Scientist: The target is a Treponema protein containing a Rho termination factor N-terminal domain: MSKKYVVAEGFAFTSGGIILNEGDEITAENFGGNEDVFKAAIADKKIVESSELADEKKEDDKSSGKNPLEKLNKKELEDLAAKLNLETEGKKKEEIFASVKSFIGEYISKSAEASDEQIKEFAVIFGVEVEGKTKAEIVAALNELQK

Our starting design is a 94-residue minibinder: SEEEEAEIRAVRRQFRRARIVFNALALLAEYADSEETLEIARRAGRNLRRKIRRYIRRFPNAPELRELFDYLSPERLNAVISLAERRLRELRAQ

Predicted structure:
């Protein structure tokens, strides 16, 4: 029985012209059968066992006093920006980071025009906890990411 | 085949995220007050349209993807992009 691996929260991979996002199943075949690249991604915690994704979420709540996006490396930021369809080619990490923060900040400034459901769905893209939270709490959490 | 089915499932999962991003871009195109934000909506909208056109060409007859292609149709993306472009022209003419 082989173990099932999925894309870790906050990461994405491109395979055969499609994007694999968090929770999507991924194997060495997505890297052309290159197990070394696949294992390196596991070691970097960009790919996790299916059960580890749930445990990782539990352990990652509330421990950060700093903006969680600042913990991302350049590749991780590029993957996040790609989910938002923001340009990343030829940009430095700081530039990509600024673009993501600007997108979040502008969305928040118009959040009164978004439904509660839209706010919750948007926040999940950035790994923000939404269950059991009010719209105001979610918007406050998103605001911490853009600071 | 199992490989094709896996690709279609992966595209379906990406639909949920793409829908969310589309809704955000539509909101920004309609309500943004700045040139910078309207440019984000325009550029990201064009990128998403390119992705959707690619999926339509790759999987034109996948019934599992019909809802995706109906919701994120090039026509709807064109409307969002055009709105952002029009509002950009209006701001720049002032």
């Amino acid at each position: 029985m082989s173990k099932k691996y999925v894309v870790a929260e906050g990461f994405a991979f491109t395979s055969g012209g499609i994007i694999l996002n968090e929770g999507d199943e991924i194997t060495a075949e997505n890297f052309g059968g290159n197990e070394d690249v696949f294992k390196a991604a596991i070691a970097d915690k960009k790919i996790v066992e299916s059960s580890e994704l749930a445990d990782e979420k539990k352990e990652d709540d509330k421990s950060s006093g700093k903006n969680p996006l600042e913990k991302l490396n350049k590749k991780e930021l590029e993957d996040l920006a790609a989910k938002l369809n923001l340009e990343t080619e030829g940009k430095k990490k700081e530039e990509i980071f600024a673009s993501v923060k600007s997108f979040i900040g502008e969305y928040i400034s118009k959040s009164a025009e978004a439904s509660d459901e839209q706010i919750k769905e948007f926040a999940v893209i950035f790994g923000v906890e939404v269950e059991g939270k009010t719209k105001a709490e979610i918007v406050a959490a998103l605001n911490e990411l853009q600071k | 085949s199992e490989e094709e089915e896996a690709e279609i499932r992966a595209v379906r999962r990406q639909f949920r995220r793409a829908r969310i991003v589309f809704n955000a871009l539509a909101l920004l195109a309609e309500y943004a007050d700045s040139e910078e934000t309207l440019e984000i909506a325009r550029r990201a909208g064009r990128n998403l349209r390119r992705k959707i056109r690619r999926y339509i060409r790759r999987f034109p007859n996948a019934p599992e993807l019909r809802e995706l292609f109906d919701y994120l149709s090039p026509e709807r993306l064109n409307a969002v992009i055009s709105l952002a472009e029009r509002r950009l022209r209006e701001l720049r003419a002032q």

How does it sit?

Colleague: Every structure and outcome here is a computed prediction, not a laboratory measurement. The binder's first helix lies across the target's Leu84, Phe103, Tyr107, Phe122 and Ile125. The following loop passes target Lys110, and the second helix meets target Glu106 and Asn85. Each variant is made from, and compared with, the best design so far, the template.

Scientist: What does Asn23Thr do in the first helix?

Colleague: It is predicted to weaken binding. Asn23 only grazes target Gln118, and the variant cannot be placed reliably, so the contacts leave the loss unexplained.

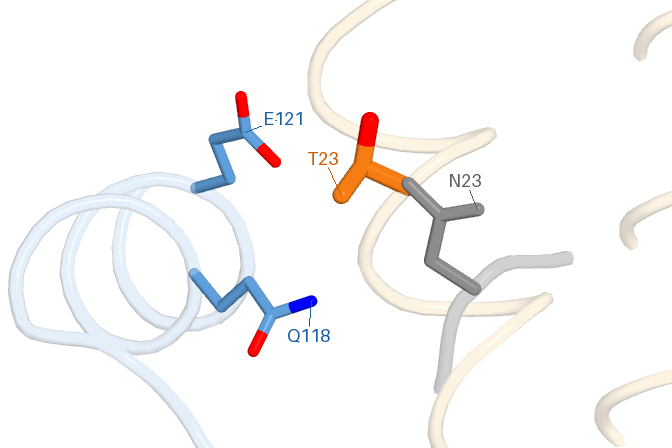
Asn23Thr near target Gln118 and Glu121, with the old side chain gray, the new one orange and target residues blue. In every panel, a dashed line is a polar contact in that particular model; only those that persist from model to model count as bonds in the text.

Scientist: And Val21Leu, in the same helix?

Colleague: That is expected to reduce affinity. Val21 rests against target Leu84, while the leucine's position is uncertain. Both are hydrophobic, so size or shape may be the problem.

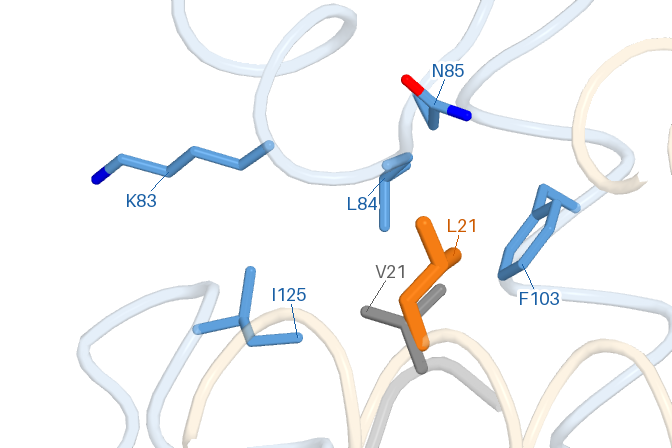
Val21Leu with target Lys83, Leu84, Asn85, Phe103 and Ile125.

Scientist: What about Leu25Phe, a turn along?

Colleague: Predicted binding is about the same, so the template stays. Leu25 touches target Phe103. In a shifted pose, phenylalanine also reaches the target's Asn85 and Leu86, with no evident benefit.

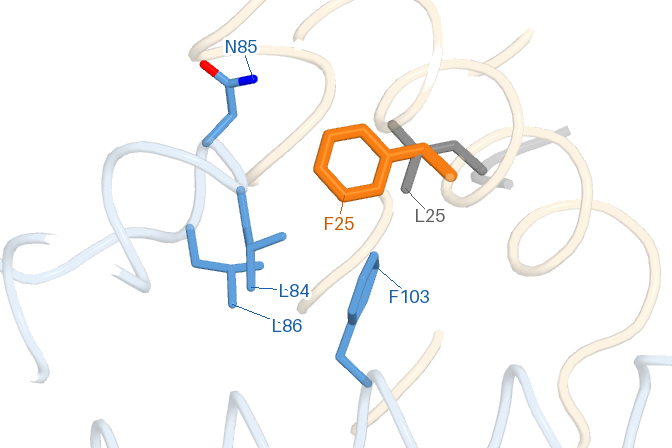
Leu25Phe beside target Leu84, Asn85, Leu86 and Phe103.

Scientist: How does Thr37Ser fare in the second helix?

Colleague: It is predicted to strengthen binding greatly, and becomes the template. Both side chains hydrogen-bond to target Glu106, but the pose shifts. Binder Ser34 gains a hydrogen bond to that glutamate, and binder Glu36 settles against it despite their like charges. Binder Glu7 leaves target Ile18, and binder Tyr31 stops packing against target Lys110. Losing a methyl group may let this region seat better.

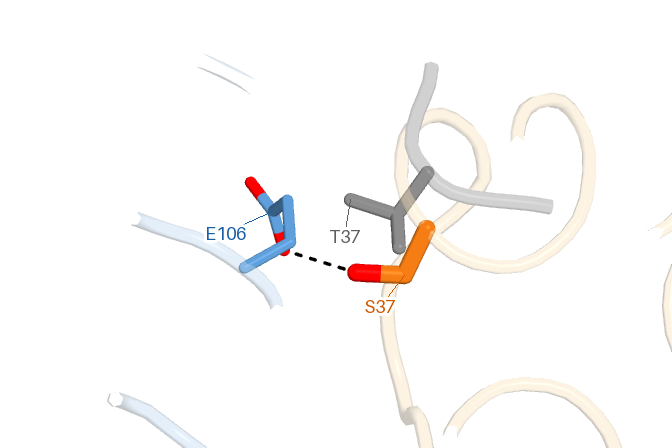
Thr37Ser next to target Glu106.

Scientist: Back in the first helix, what about Leu28Lys?

Colleague: It is expected to be a far weaker binder, with no dependable pose. Leu28 lies against target Glu106. Lysine might seem a natural partner for that acid, but the site probably needs nonpolar packing.

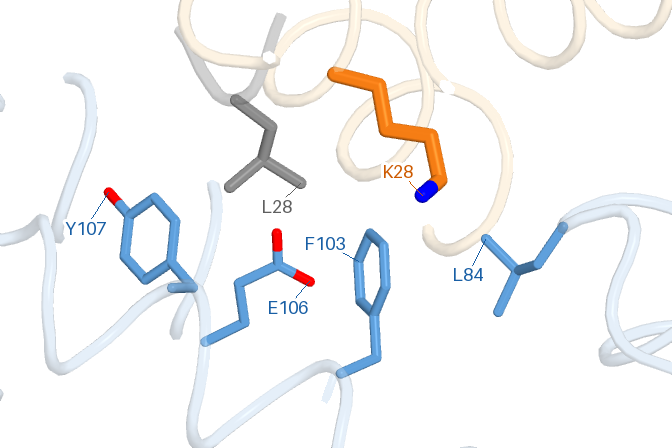
Leu28Lys among target Leu84, Phe103, Glu106 and Tyr107.

Scientist: And Leu25Lys?

Colleague: That swap is predicted to weaken binding sharply. Leu25 covers target Phe103, and no clear arrangement emerges with lysine. Since phenylalanine is tolerated, the likely cost is putting a charge against an aromatic surface.

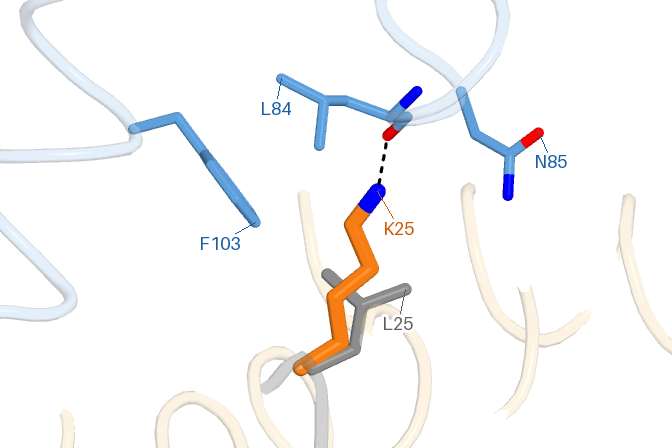
Leu25Lys with target Leu84, Asn85 and Phe103.

Scientist: What does Leu28Arg give?

Colleague: It is expected to reduce affinity greatly. Leucine's packing against target Glu106 gives way to an uncertain pose. As with lysine, a long, charged side chain seems a poor substitute.

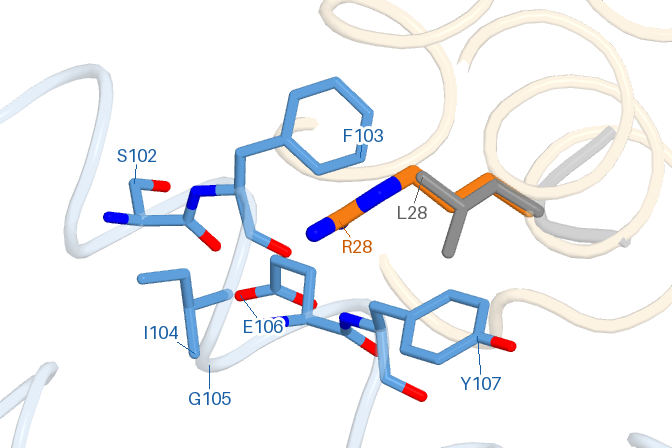
Leu28Arg laid onto the earlier pose, near target Phe103, Glu106 and Tyr107.

Scientist: And Asp33Phe, in the loop?

Colleague: Binding is predicted to be much weaker. Asp33 forms a salt bridge with target Lys110. The variant has no settled placement, plausibly because phenylalanine cannot supply that charge pairing.

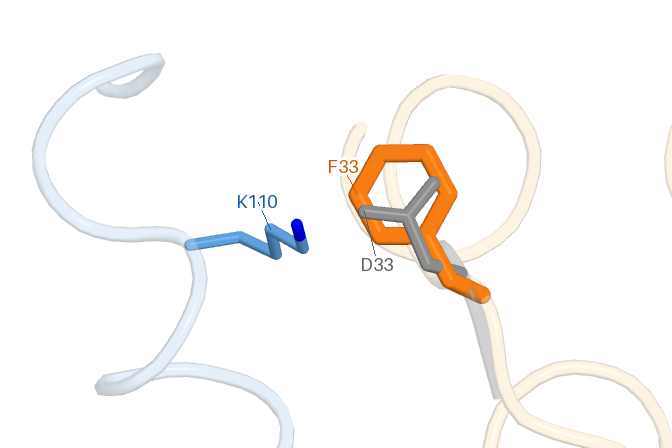
Asp33Phe laid onto the earlier pose, beside target Lys110.

Scientist: What happens with Arg17Ile, in the first helix?

Colleague: It is expected to enhance affinity, and joins Thr37Ser in the template. Arg17 touches the target's Ile125 and Lys83, bringing positive charges together. Isoleucine keeps the Lys83 contact, presumably relieving the repulsion, and binder Ile20 now also reaches target Phe122.

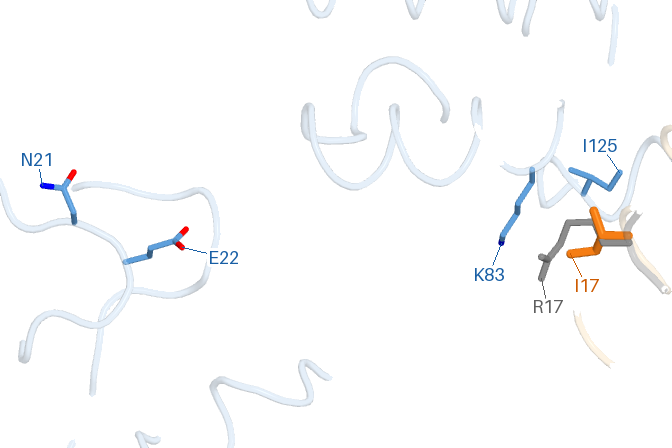
Arg17Ile with target Asn21, Glu22, Lys83 and Ile125.

Scientist: Suppose Ala24Lys comes together with Leu25Phe?

Colleague: The pair is predicted to weaken binding severely, leaving the pose unresolved. Ala24 nestles among the target's Phe103, Tyr107 and Phe122, with Leu25 also on Phe103. Leu25Phe alone is neutral on an earlier template, so suspicion falls on a long, charged lysine among those rings.

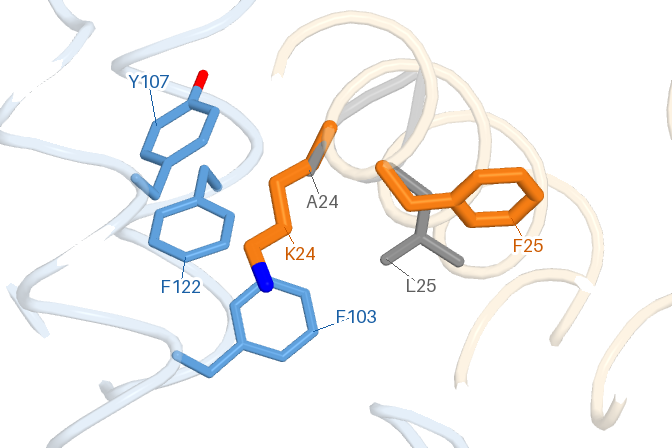
Ala24Lys and Leu25Phe laid onto the earlier pose, with target Phe103, Tyr107 and Phe122.

Scientist: How about Arg19Ala with Leu48Ser, one in each of those helices?

Colleague: This variant is expected to be a weaker binder. Alanine loses Arg19's salt bridge to target Glu121, while serine still touches target Asn85, as leucine does. The pose also shifts. The missing bridge is a plausible cause, but neither swap is tested alone.

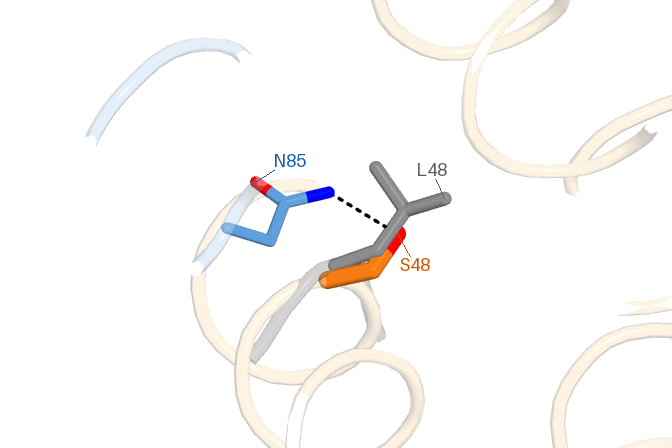
Leu48Ser beside target Asn85, with the old binder laid onto the new pose.

Scientist: What about Ala32Tyr in the loop?

Colleague: It is expected to reduce affinity steeply. Ala32 just brushes target Lys110, and the tyrosine variant cannot be positioned with confidence. There may be too little room for a ring.

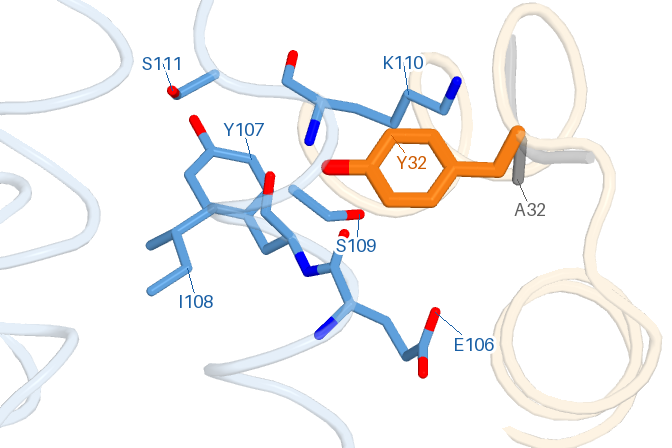
Ala32Tyr laid onto the earlier pose, along target Glu106 through Ser111.

Scientist: And Asn23Tyr with Lys51Asp?

Colleague: Together they are predicted to weaken binding greatly, and yield no trustworthy pose. Asn23 hardly meets target Gln118, but Lys51, in the second helix, hydrogen-bonds to target Asn85 and the backbone of target Ala82. Aspartate is shorter and cannot donate such bonds, though the bulky tyrosine may also contribute.

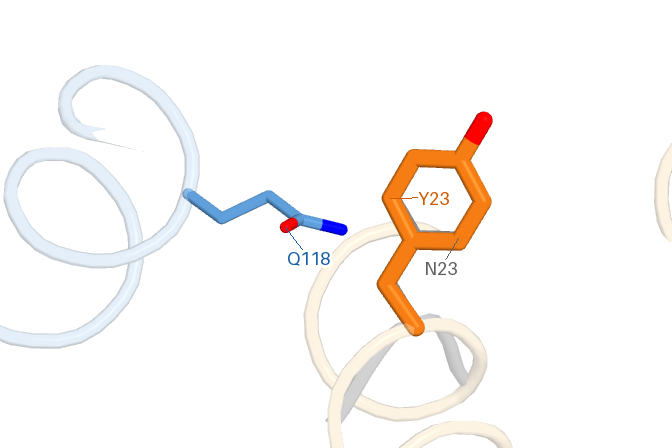
Asn23Tyr laid onto the earlier pose, near target Gln118.

Scientist: What of Leu27Val with Leu48His?

Colleague: That is expected to be a much weaker binder. Leu27 spans the target's Lys110, Glu113 and Ala114, whereas the shorter valine touches target Tyr107 instead. Histidine keeps the contact with target Asn85 and adds a hydrogen bond, but binder Ser34 loses its bond to target Glu106. Either swap could be responsible.

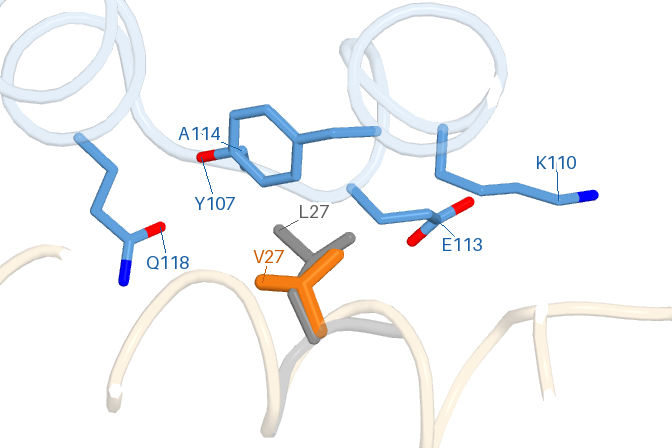
Leu27Val with target Tyr107, Lys110, Glu113 and Ala114, the old binder laid onto the new pose.

Scientist: How does Ile20Val do in the first helix?

Colleague: Expected affinity is essentially unchanged, and the template keeps isoleucine. Valine holds the same contacts with target Glu121, Phe122 and Ile125, so a slightly smaller hydrophobe seems sufficient. Binder Glu36's charge is no longer close to target Glu106, without apparent gain.

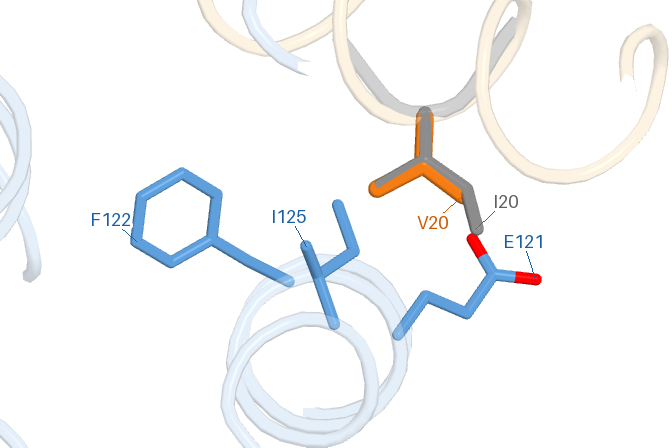
Ile20Val against target Glu121, Phe122 and Ile125.

Scientist: And Ile20Asn?

Colleague: It is predicted to weaken binding by a wide margin. In a shifted pose, asparagine touches target Glu121 and hydrogen-bonds to its backbone, but loses target Phe122 and Ile125. That bond apparently cannot replace the hydrophobic packing that isoleucine and valine share.

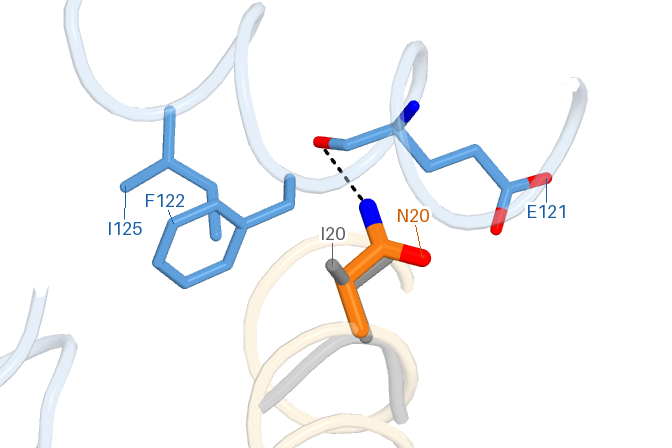
Ile20Asn with target Glu121, Phe122 and Ile125.

Scientist: What about Leu25Glu plus Leu27Ile?

Colleague: They are expected to reduce affinity heavily. Glutamate still meets target Phe103, while isoleucine keeps target Glu113 and Ala114 but loses Lys110, which binder Tyr31 now leans on. Target Glu106 loses its bond to binder Ser34 and its packing with binder Glu36. A charge at position 25 may again be costly, though this pair cannot isolate it.

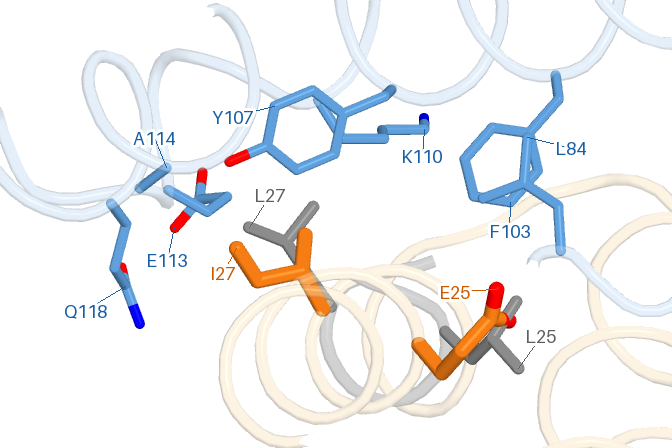
Leu25Glu and Leu27Ile near target Phe103, Lys110, Glu113 and Ala114.

Scientist: And Phe15Leu in the first helix with Ile56Arg in the second?

Colleague: The pair is predicted to strengthen binding, and both swaps enter the template. Neither position has a consistent target contact before or after, so contacts explain neither the gain nor which swap supplies it.

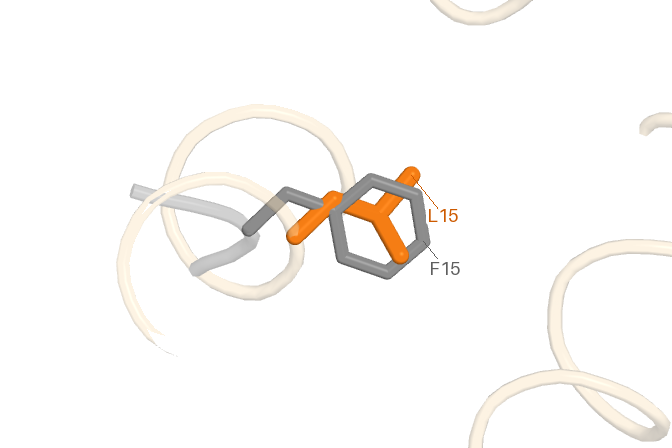
Phe15Leu, with the old binder laid onto the new pose and no target residue close enough to draw.

Scientist: Which design ranks highest overall?

Colleague: The one carrying Phe15Leu, Arg17Ile, Thr37Ser and Ile56Arg. Its interface is confidently modelled, and it is expected to be a far stronger binder than the start: SEEEEAEIRAVRRQLRIARIVFNALALLAEYADSEESLEIARRAGRNLRRKIRRYRRRFPNAPELRELFDYLSPERLNAVISLAERRLRELRAQ

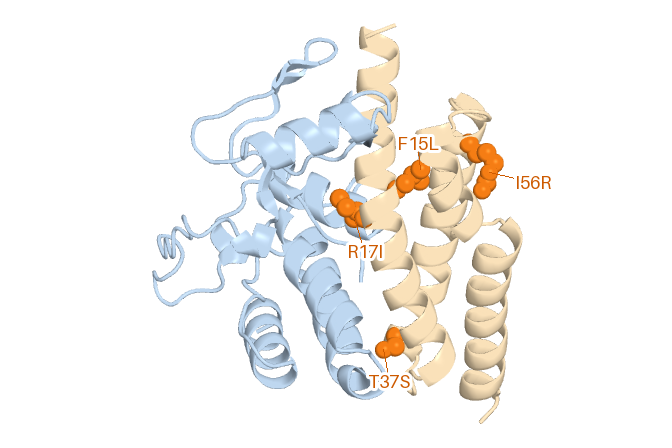
The final complex, with the target pale blue, the binder pale orange and side chains that differ from the start as orange spheres.

Scientist: So what does this target want from a binder?

Colleague: The predictions favor a nonpolar face on the first helix. That means isoleucine or valine at 20 against target Phe122 and Ile125, valine at 21, a small alanine at 24 among the target's rings, leucine or phenylalanine at 25, and leucines at 27 and 28. Beside target Lys83, they prefer isoleucine to arginine at 17.

Around that face, they favor serine at 37, with binder Ser34 also bonding to target Glu106, and binder Asp33 paired with target Lys110. Paired swaps more tentatively support keeping binder Arg19 for target Glu121 and binder Lys51 for target Ala82 and Asn85. They disfavor charges at 25, 28 and probably 24, a polar residue at 20, and extra bulk at 21 or 32.